Designing a minibinder against a Niastella helix-turn-helix domain protein

The site on this helix-turn-helix domain protein from Niastella posed a problem of mixed chemistry. Hydrophobic side chains lay among acids, bases and polar groups, so a binder had to cover the greasy parts while compensating the polar ones for any water it displaced.

Target sequence: MDSQKYTQLLEQFGKRFKQVRKEKGKTQLDIEVATGINNGDISRIENGKTNIEFITIAKLAEVLDVEMVELFHFETSISKKEKGSVQVNRTAKKKE

Starting binder, 94 residues: SEEEIEEAIKEILREYIEEVEEIIASLPEGSIIIRRILKTIIRLTRKAIARSINLRAVAILMRKLVRLLRSGKYTEEELRAILHEVGEAVGENQ

The predicted pose of the binder on its target:
Amino acid sequence: MDSQKYTQLLEQFGKRFKQVRKEKGKTQLDIEVATGINNGDISRIENGKTNIEFITIAKLAEVLDVEMVELFHFETSISKKEKGSVQVNRTAKKKE
Amino acid sequence: SEEEIEEAIKEILREYIEEVEEIIASLPEGSIIIRRILKTIIRLTRKAIARSINLRAVAILMRKLVRLLRSGKYTEEELRAILHEVGEAVGENQ
């Protein structure tokens, strides 16, 4: 299994999460107040430096008032379709 | 000396931290957000002490915080403003 593709996935998620957070006008400290996750751990997530528990992803989406699928709105080089099964188009607010 | 002044300010900051911790302990059970704001301010202040970052600025902000908390007349918005100012002072307000 190519671990480089999983590292790239963490980096892509972190970049997308940071993008959504900034669009919502939230600082990392704002996320910490809302979730209890210290801003240093938020920074590591945004930089793809840590594996993220699924519940943590759910908390981040909730705090930003977005559906979880919005945090996975990025392209990946994973050749298998495992990500595709998580990629459920629910009532998305806008279509690209 | 500059080192003596810095250590004196660090002692003052530790005293402010203790005062805020006492207030946290007395908060109502449902004060989750207020408790998190105050705990985050404490953590950032401890970082400032450990790294000697902007000690005078942080001391001014912590004094403001303690006075506000002791007045009993504060809002979440006021506490968030102090949190953001402390974050800026220690380089953590991204």
């Amino acid at each position: 299994m190519d671990s480089q593709k999983y590292t790239q996935l963490l980096e892509q998620f972190g970049k997308r999460f940071k993008q959504v957070r900034k669009e919502k006008g939230k600082t990392q400290l704002d996320i910490e107040v809302a979730t209890g996750i210290n801003n240093g751990d938020i920074s590591r997530i945004e930089n793809g430096k840590t594996n993220i528990e699924f519940i943590t992803i759910a908390k981040l989406a909730e705090v930003l008032d977005v559906e979880m699928v919005e945090l996975f709105h990025f392209e990946t080089s994973i050749s298998k379709k495992e990500k595709g099964s998580v990629q459920v188009n629910r009532t998305a607010k806008k279509k690209e | 000396s500059e080192e003596e002044i810095e250590e004196a300010i660090k002692e003052i900051l530790r005293e402010y931290i203790e005062e805020v911790e006492e207030i946290i302990a007395s908060l109502p059970e449902g004060s989750i957000i207020i408790r998190r704001i105050l705990k985050t301010i404490i953590r950032l202040t401890r970082k400032a002490i450990a790294r000697s970052i902007n000690l005078r600025a942080v001391a001014i902000l912590m004094r403001k915080l303690v006075r506000l908390l002791r007045s009993g007349k504060y809002t979440e918005e006021e506490l968030r403003a102090i949190l953001h100012e402390v974050g800026e002072a220690v380089g953590e307000n991204q």

The structures and the changes in binding described here were all computed, not measured.

In the starting model, the binder's helix 2 lay against the target stretch from L29 to N39. Its helix 4 reached target L29 and D30, and its C-terminal loop reached target R21 and N39. Each mutant was made from the best design so far and compared with it.

Mutant 1. Making R36I in this binder sent predicted binding far down. On helix 2, the arginine had hydrogen-bonded to the backbone of target V33 and A34 and rested against V33, T35 and G36. With isoleucine, no reliable complex could be modelled. The arginine probably served the carbonyls exposed where that target helix ends, which a hydrocarbon cannot do.

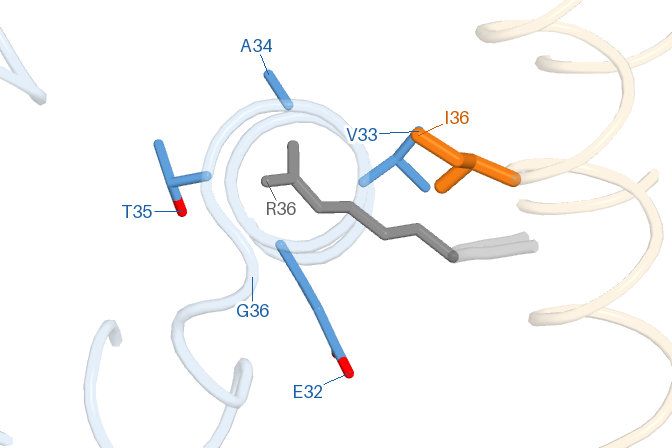
R36I near target V33, A34, T35 and G36, with the old side chain gray, the new one orange and target residues blue. These views use one predicted model apiece and draw its polar contacts as dashes; the text follows the consensus of the predictions, so the two can differ.

Mutant 2. R43F greatly weakened predicted affinity for the target. This arginine, further along helix 2, had formed a salt bridge with target E32 and a hydrogen bond to target N39. Phenylalanine offers neither a charge nor a side-chain donor, which may be why the mutant had no dependable binding pose. The starting design remained the best so far.

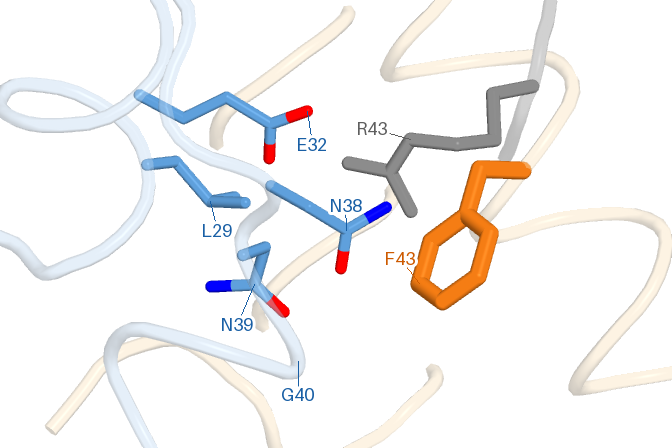
R43F with target L29, E32 and N39.

Mutant 3. T40I was predicted to be affinity-enhancing. The threonine on helix 2 had touched target E32 and hydrogen-bonded to it. Isoleucine gave up the bond but stayed against E32 and also reached target V33. Both residues are beta-branched, so the exchange presumably kept a similar shape while adding useful nonpolar surface. T40I was carried forward.

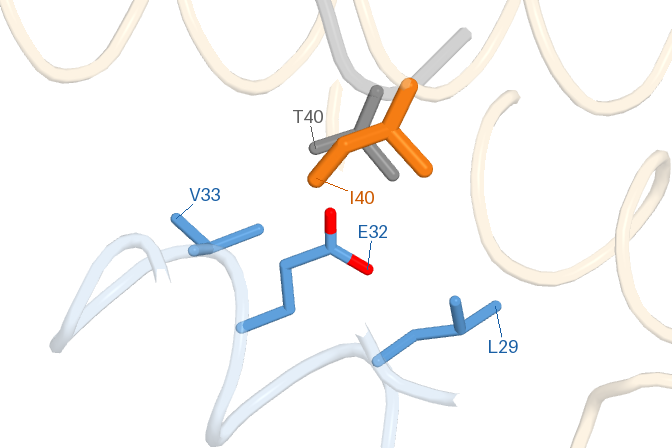
T40I with target L29, E32 and V33.

Mutant 4. The Q94D mutant looked, in the prediction, like a better binder than the best design so far. At the binder's C-terminus, glutamine had made backbone hydrogen bonds with target R21 and Q28. Aspartate kept the backbone bond with Q28, nestled against that residue, and formed salt bridges with target K18, R21 and K22. Attraction to this basic cluster apparently outweighed the nearby like charge of target E46. Q94D joined T40I in the design.

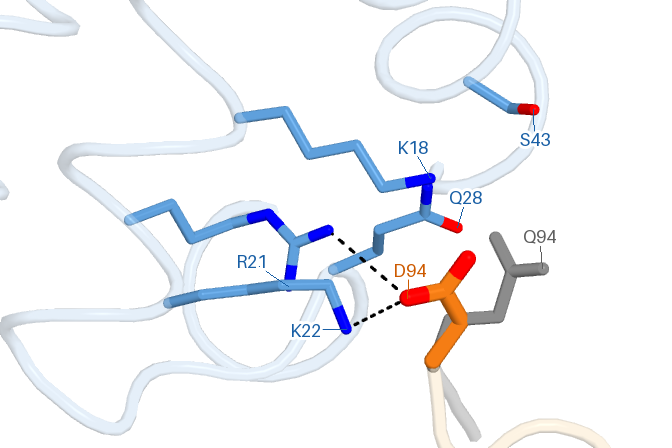
Q94D with target K18, R21, K22 and Q28.

Mutant 5. With E92M, predicted binding went down. The glutamate, in the binder's terminal loop, had hydrogen-bonded to target N39, whereas methionine only grazed target L29 and N39. Binder D94 also lost its close fit against target Q28, suggesting that the polar bond had helped position the tail.

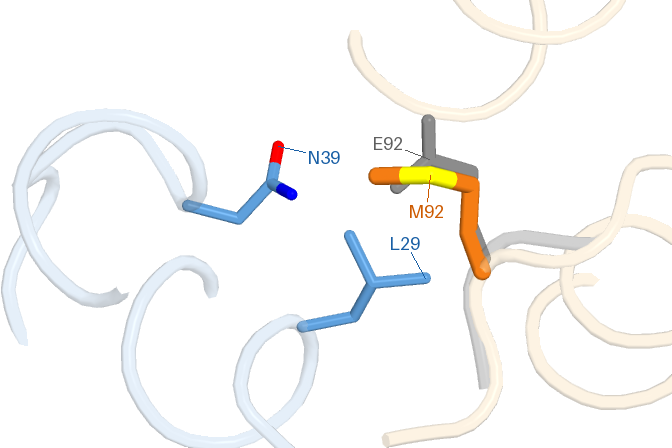
E92M with target L29 and N39.

Mutant 6. D94Y weakened predicted affinity. Tyrosine preserved the backbone bond and packing with target Q28, and its backbone bonded to target R21, but the salt bridges to the basic cluster disappeared. Escaping the repulsion from target E46 seemed too little compensation, and aspartate stayed.

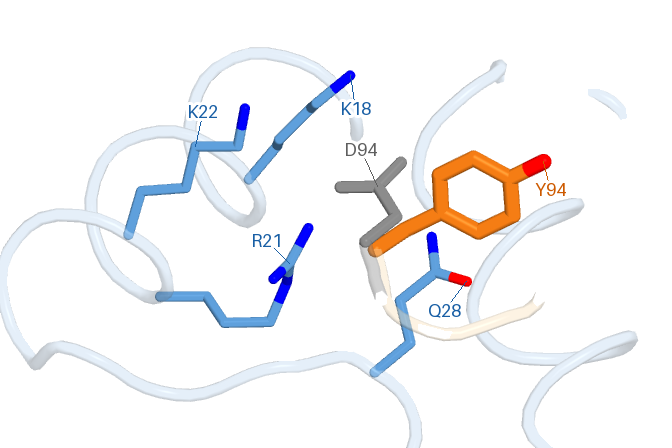
D94Y with target K18, R21, K22 and Q28.

Mutant 7. R36L was computed to be strongly affinity-reducing. Leucine only brushed target V33, replacing neither the arginine's bonds to the backbone of V33 and A34 nor its contact with target G36. Binder I33 came away from V33 as well, so the disturbance extended along helix 2.

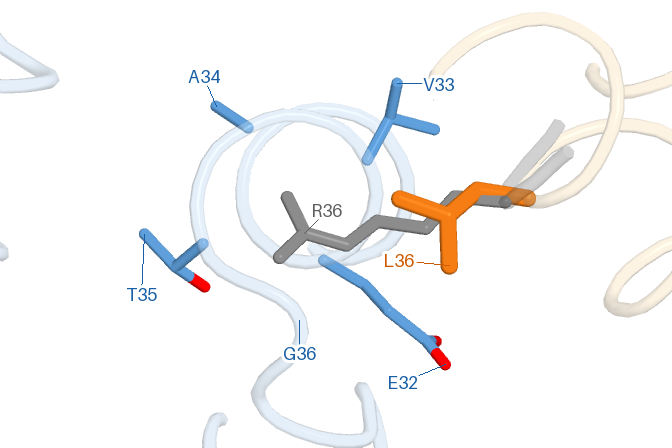
R36L with target V33, A34 and G36.

Mutant 8. The R36T mutant was modelled as a far worse binder than the best design so far. Threonine made only glancing contact with target E32 and V33, and binder I33 again lost its hold on V33. Although a hydroxyl can donate a hydrogen bond, this one was probably too close to the binder's helix to reach the backbone groups that arginine had bound.

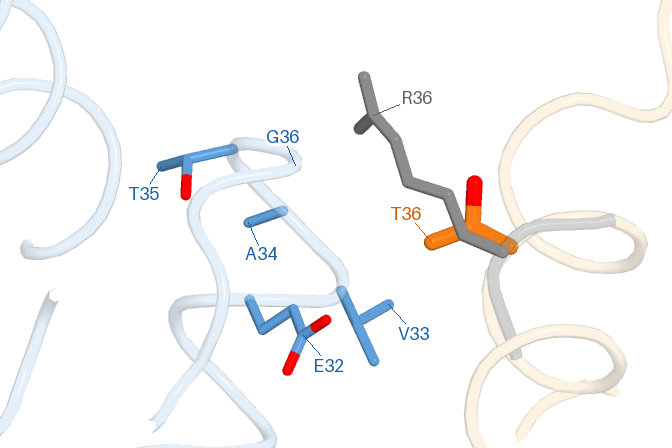
R36T with target E32, V33 and A34.

Mutant 9. Making I40Y lowered predicted binding sharply. Isoleucine had fitted against target E32 and V33, while tyrosine yielded no trustworthy pose. The likely difficulty was size, since a large, rigid ring in the middle of the contact face could hold the helices apart. Isoleucine was retained.

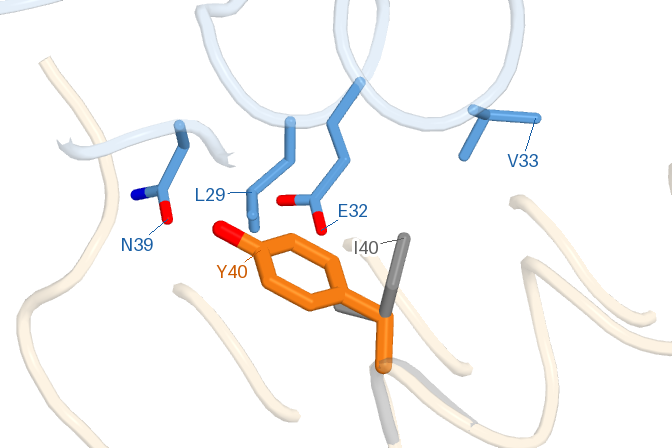
I40Y, laid onto the earlier design's pose, with target L29, E32, V33 and N39.

Mutant 10. R36N greatly weakened predicted affinity. Asparagine did hydrogen-bond to the backbone of target V33, but it lacked the arginine's bond to target A34 and its packing against target V33 and G36. A short, neutral donor thus reproduced only part of what the long, charged side chain had done.

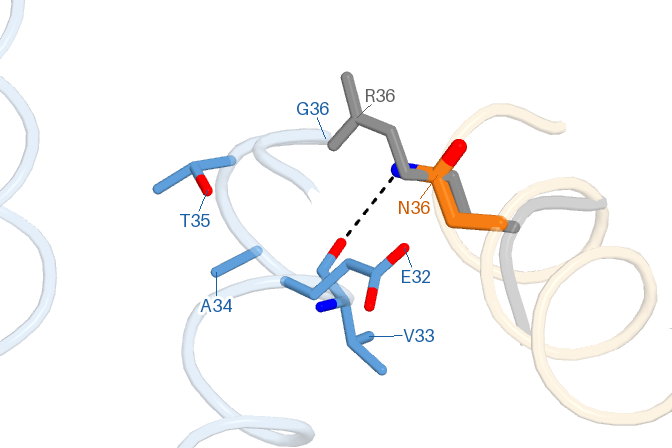
R36N with target V33, A34 and G36.

Mutant 11. D94P was predicted to be strongly affinity-reducing. Proline still lay against target Q28, but the aspartate's salt bridges were gone, as was the backbone bond with Q28. Proline has no backbone NH and restricts the chain, which could explain why it fared worse than tyrosine. Binder N93 gained a hydrogen bond and close contact with target T27, without making up the loss.

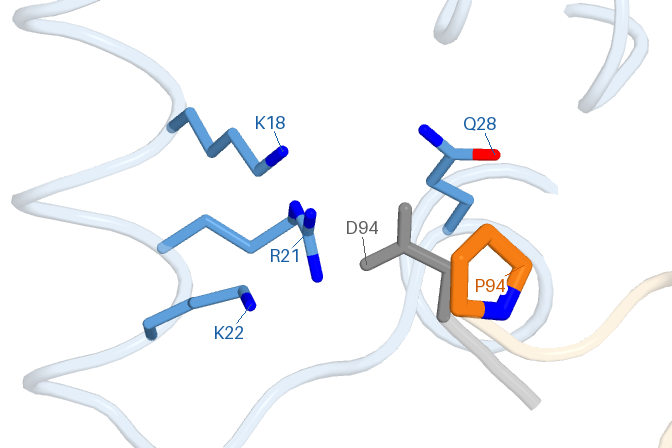
D94P with target K18, R21, K22 and Q28.

Mutant 12. The L83M mutant looked like a better binder, by prediction, than the best design so far. On helix 4, leucine had by now been only skimming target L29 and V33, and the longer, more flexible methionine settled against both. Binder R80 also gained a salt bridge with target D30. Closer packing and the new charge pair may each have contributed. L83M was carried forward with T40I+Q94D.

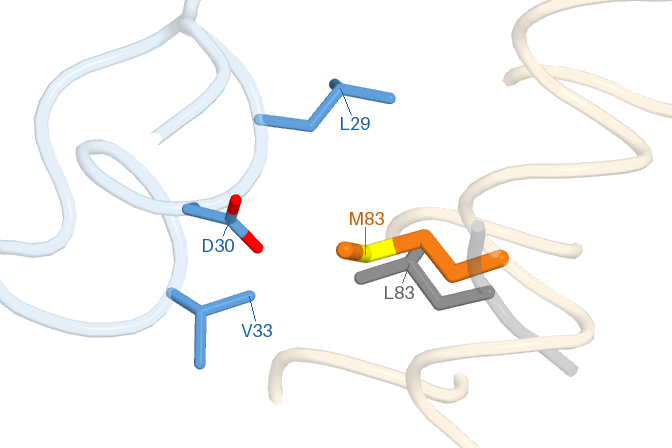
L83M with target L29, D30 and V33.

Mutant 13. When R36I was made in this updated binder, predicted binding fell steeply. This time a pose was obtained, in which isoleucine scarcely reached target V33 and the arginine's bonds to the target backbone were missing. The improvements elsewhere had apparently not made that arginine dispensable.

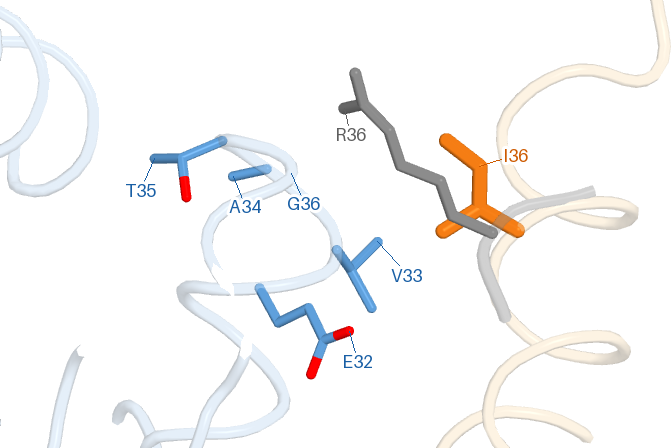
R36I in the updated binder, with target V33, A34 and G36.

Mutant 14. E78Q left predicted affinity about as it was. This position on helix 4 had no persistent contact with the target as either glutamate or glutamine, so removing its charge plausibly mattered little to the interface. The mutation was not kept.

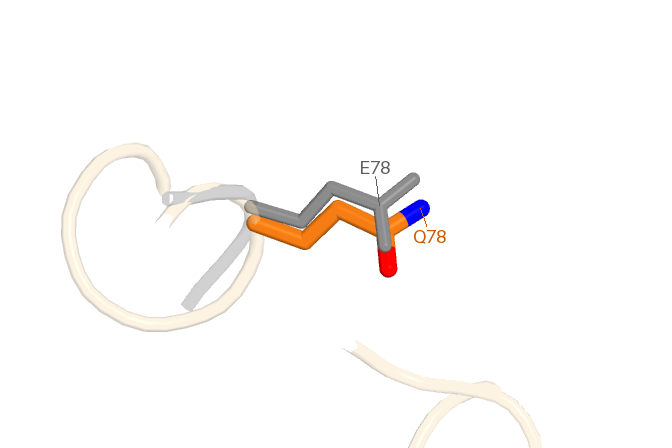
E78Q, with no target residue close enough to be drawn.

Mutant 15. L44W was computed to be strongly affinity-reducing. The leucine on helix 2 had been in only light contact with target L29, yet with tryptophan no convincing complex emerged. A light contact need not imply spare room: the indole may have crowded the target or the binder's own helices.

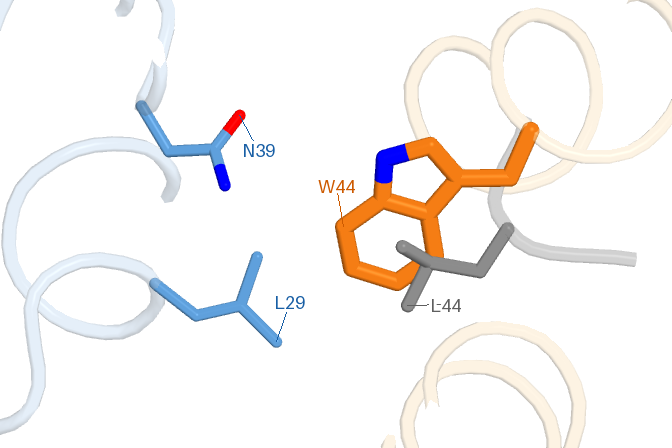
L44W with target L29 and N39.

Mutant 16. The R36Y mutant was predicted to bind far worse than the best design so far. Tyrosine leaned on target G36 but lost the packing on target V33 and made no bond to the backbone of V33 or A34. Its rigid ring presumably could not place the hydroxyl where arginine had placed its guanidinium group.

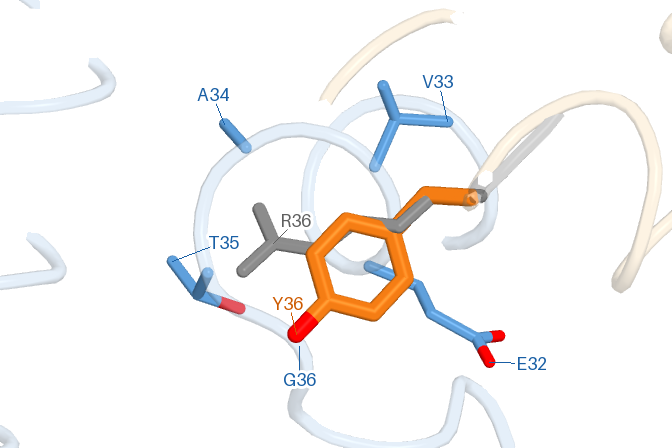
R36Y with target V33, A34 and G36.

Mutant 17. With E92K, predicted binding dropped a long way. Lysine hardly met target N39, the glutamate's hydrogen bond was lost, and binder D94 no longer fitted against target Q28. Methionine had caused similar losses at a smaller cost, so the contacts did not explain the difference, although the reversal of charge may have added a penalty.

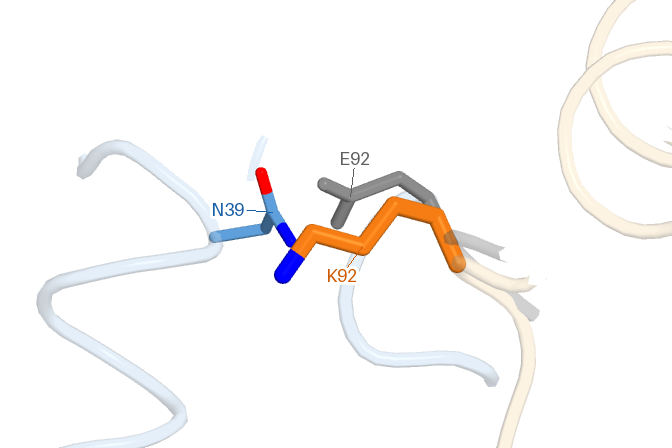
E92K with target N39.

Mutant 18. D94Y, now made in the design carrying L83M, weakened predicted affinity. As before, tyrosine kept the contacts with target Q28 and bonded to target R21 through its backbone, but gave up the salt bridges with K18, R21 and K22. The repeat supported the inference that negative charge suited this position.

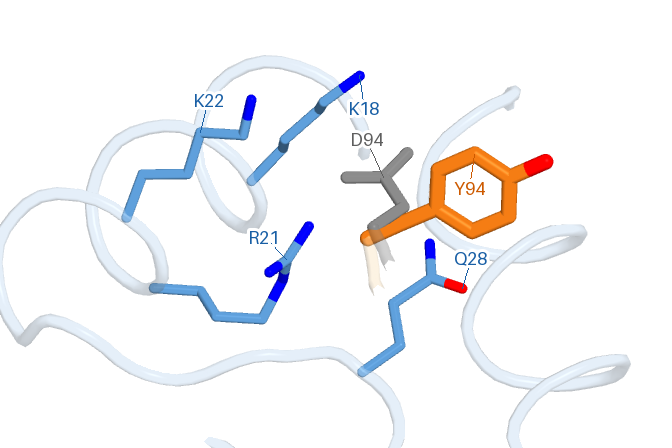
D94Y in the updated binder, with target K18, R21, K22 and Q28.

Mutant 19. R36Q was predicted to be affinity-reducing, though less severely than the other replacements of this arginine. Glutamine lost the bonds to the target backbone and the contact with target G36, but stayed snug against target V33, where binder I40 also regained contact. That packing may have softened the loss. Asparagine had kept a backbone bond and fared worse, so hydrogen bonding alone could not account for the series.

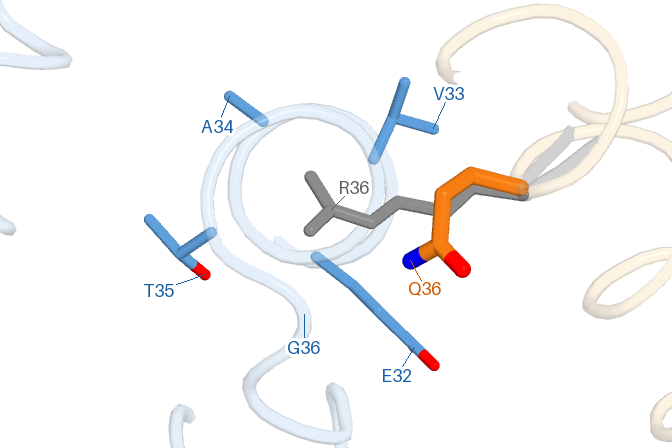
R36Q with target V33, A34 and G36.

The best design overall was mutant 12, which carried T40I+L83M+Q94D. It was predicted to bind far better than the starting design, and its interface was modelled with confidence.

Final sequence: SEEEIEEAIKEILREYIEEVEEIIASLPEGSIIIRRILKIIIRLTRKAIARSINLRAVAILMRKLVRLLRSGKYTEEELRAIMHEVGEAVGEND

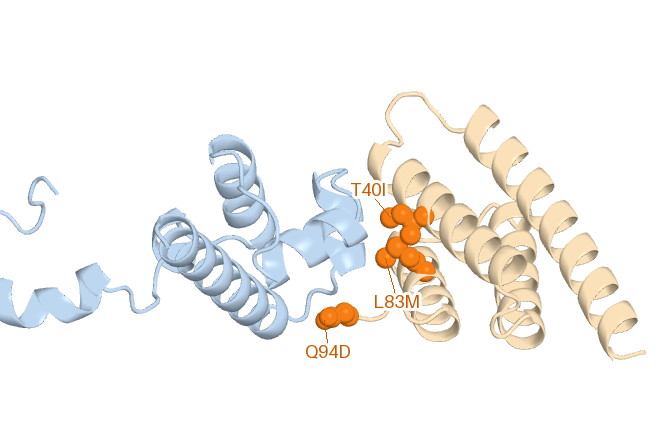
The whole final complex, with the target pale blue, the binder pale orange and the side chains that differ from the start as orange spheres.

Taken together, the predictions favored covering target L29 and V33 with medium-sized nonpolar side chains. Isoleucine suited binder position 40, where it finally lay against target L29 and E32, and methionine suited position 83. Binder I33 and I37 completed the cover over V33, though neither was varied. Bulky aromatics at positions 40 and 44 were strongly disfavored.

Around that patch, the predictions favored well-matched polar groups. Binder position 36 needed arginine, which combined bonds to the backbone of target V33 and A34 with packing along its length, and no substitute tried matched it. Arginine was also preferred to phenylalanine at position 43, facing target E32 and N39. Binder R80 and H84 engaged target D30, although their importance was not tested directly.

In the tail, the predictions favored acids: glutamate at position 92 for target N39, and aspartate at position 94 for target K18, R21 and K22. The changes to avoid there were neutralizing either acid, reversing the charge at 92 and putting proline at 94.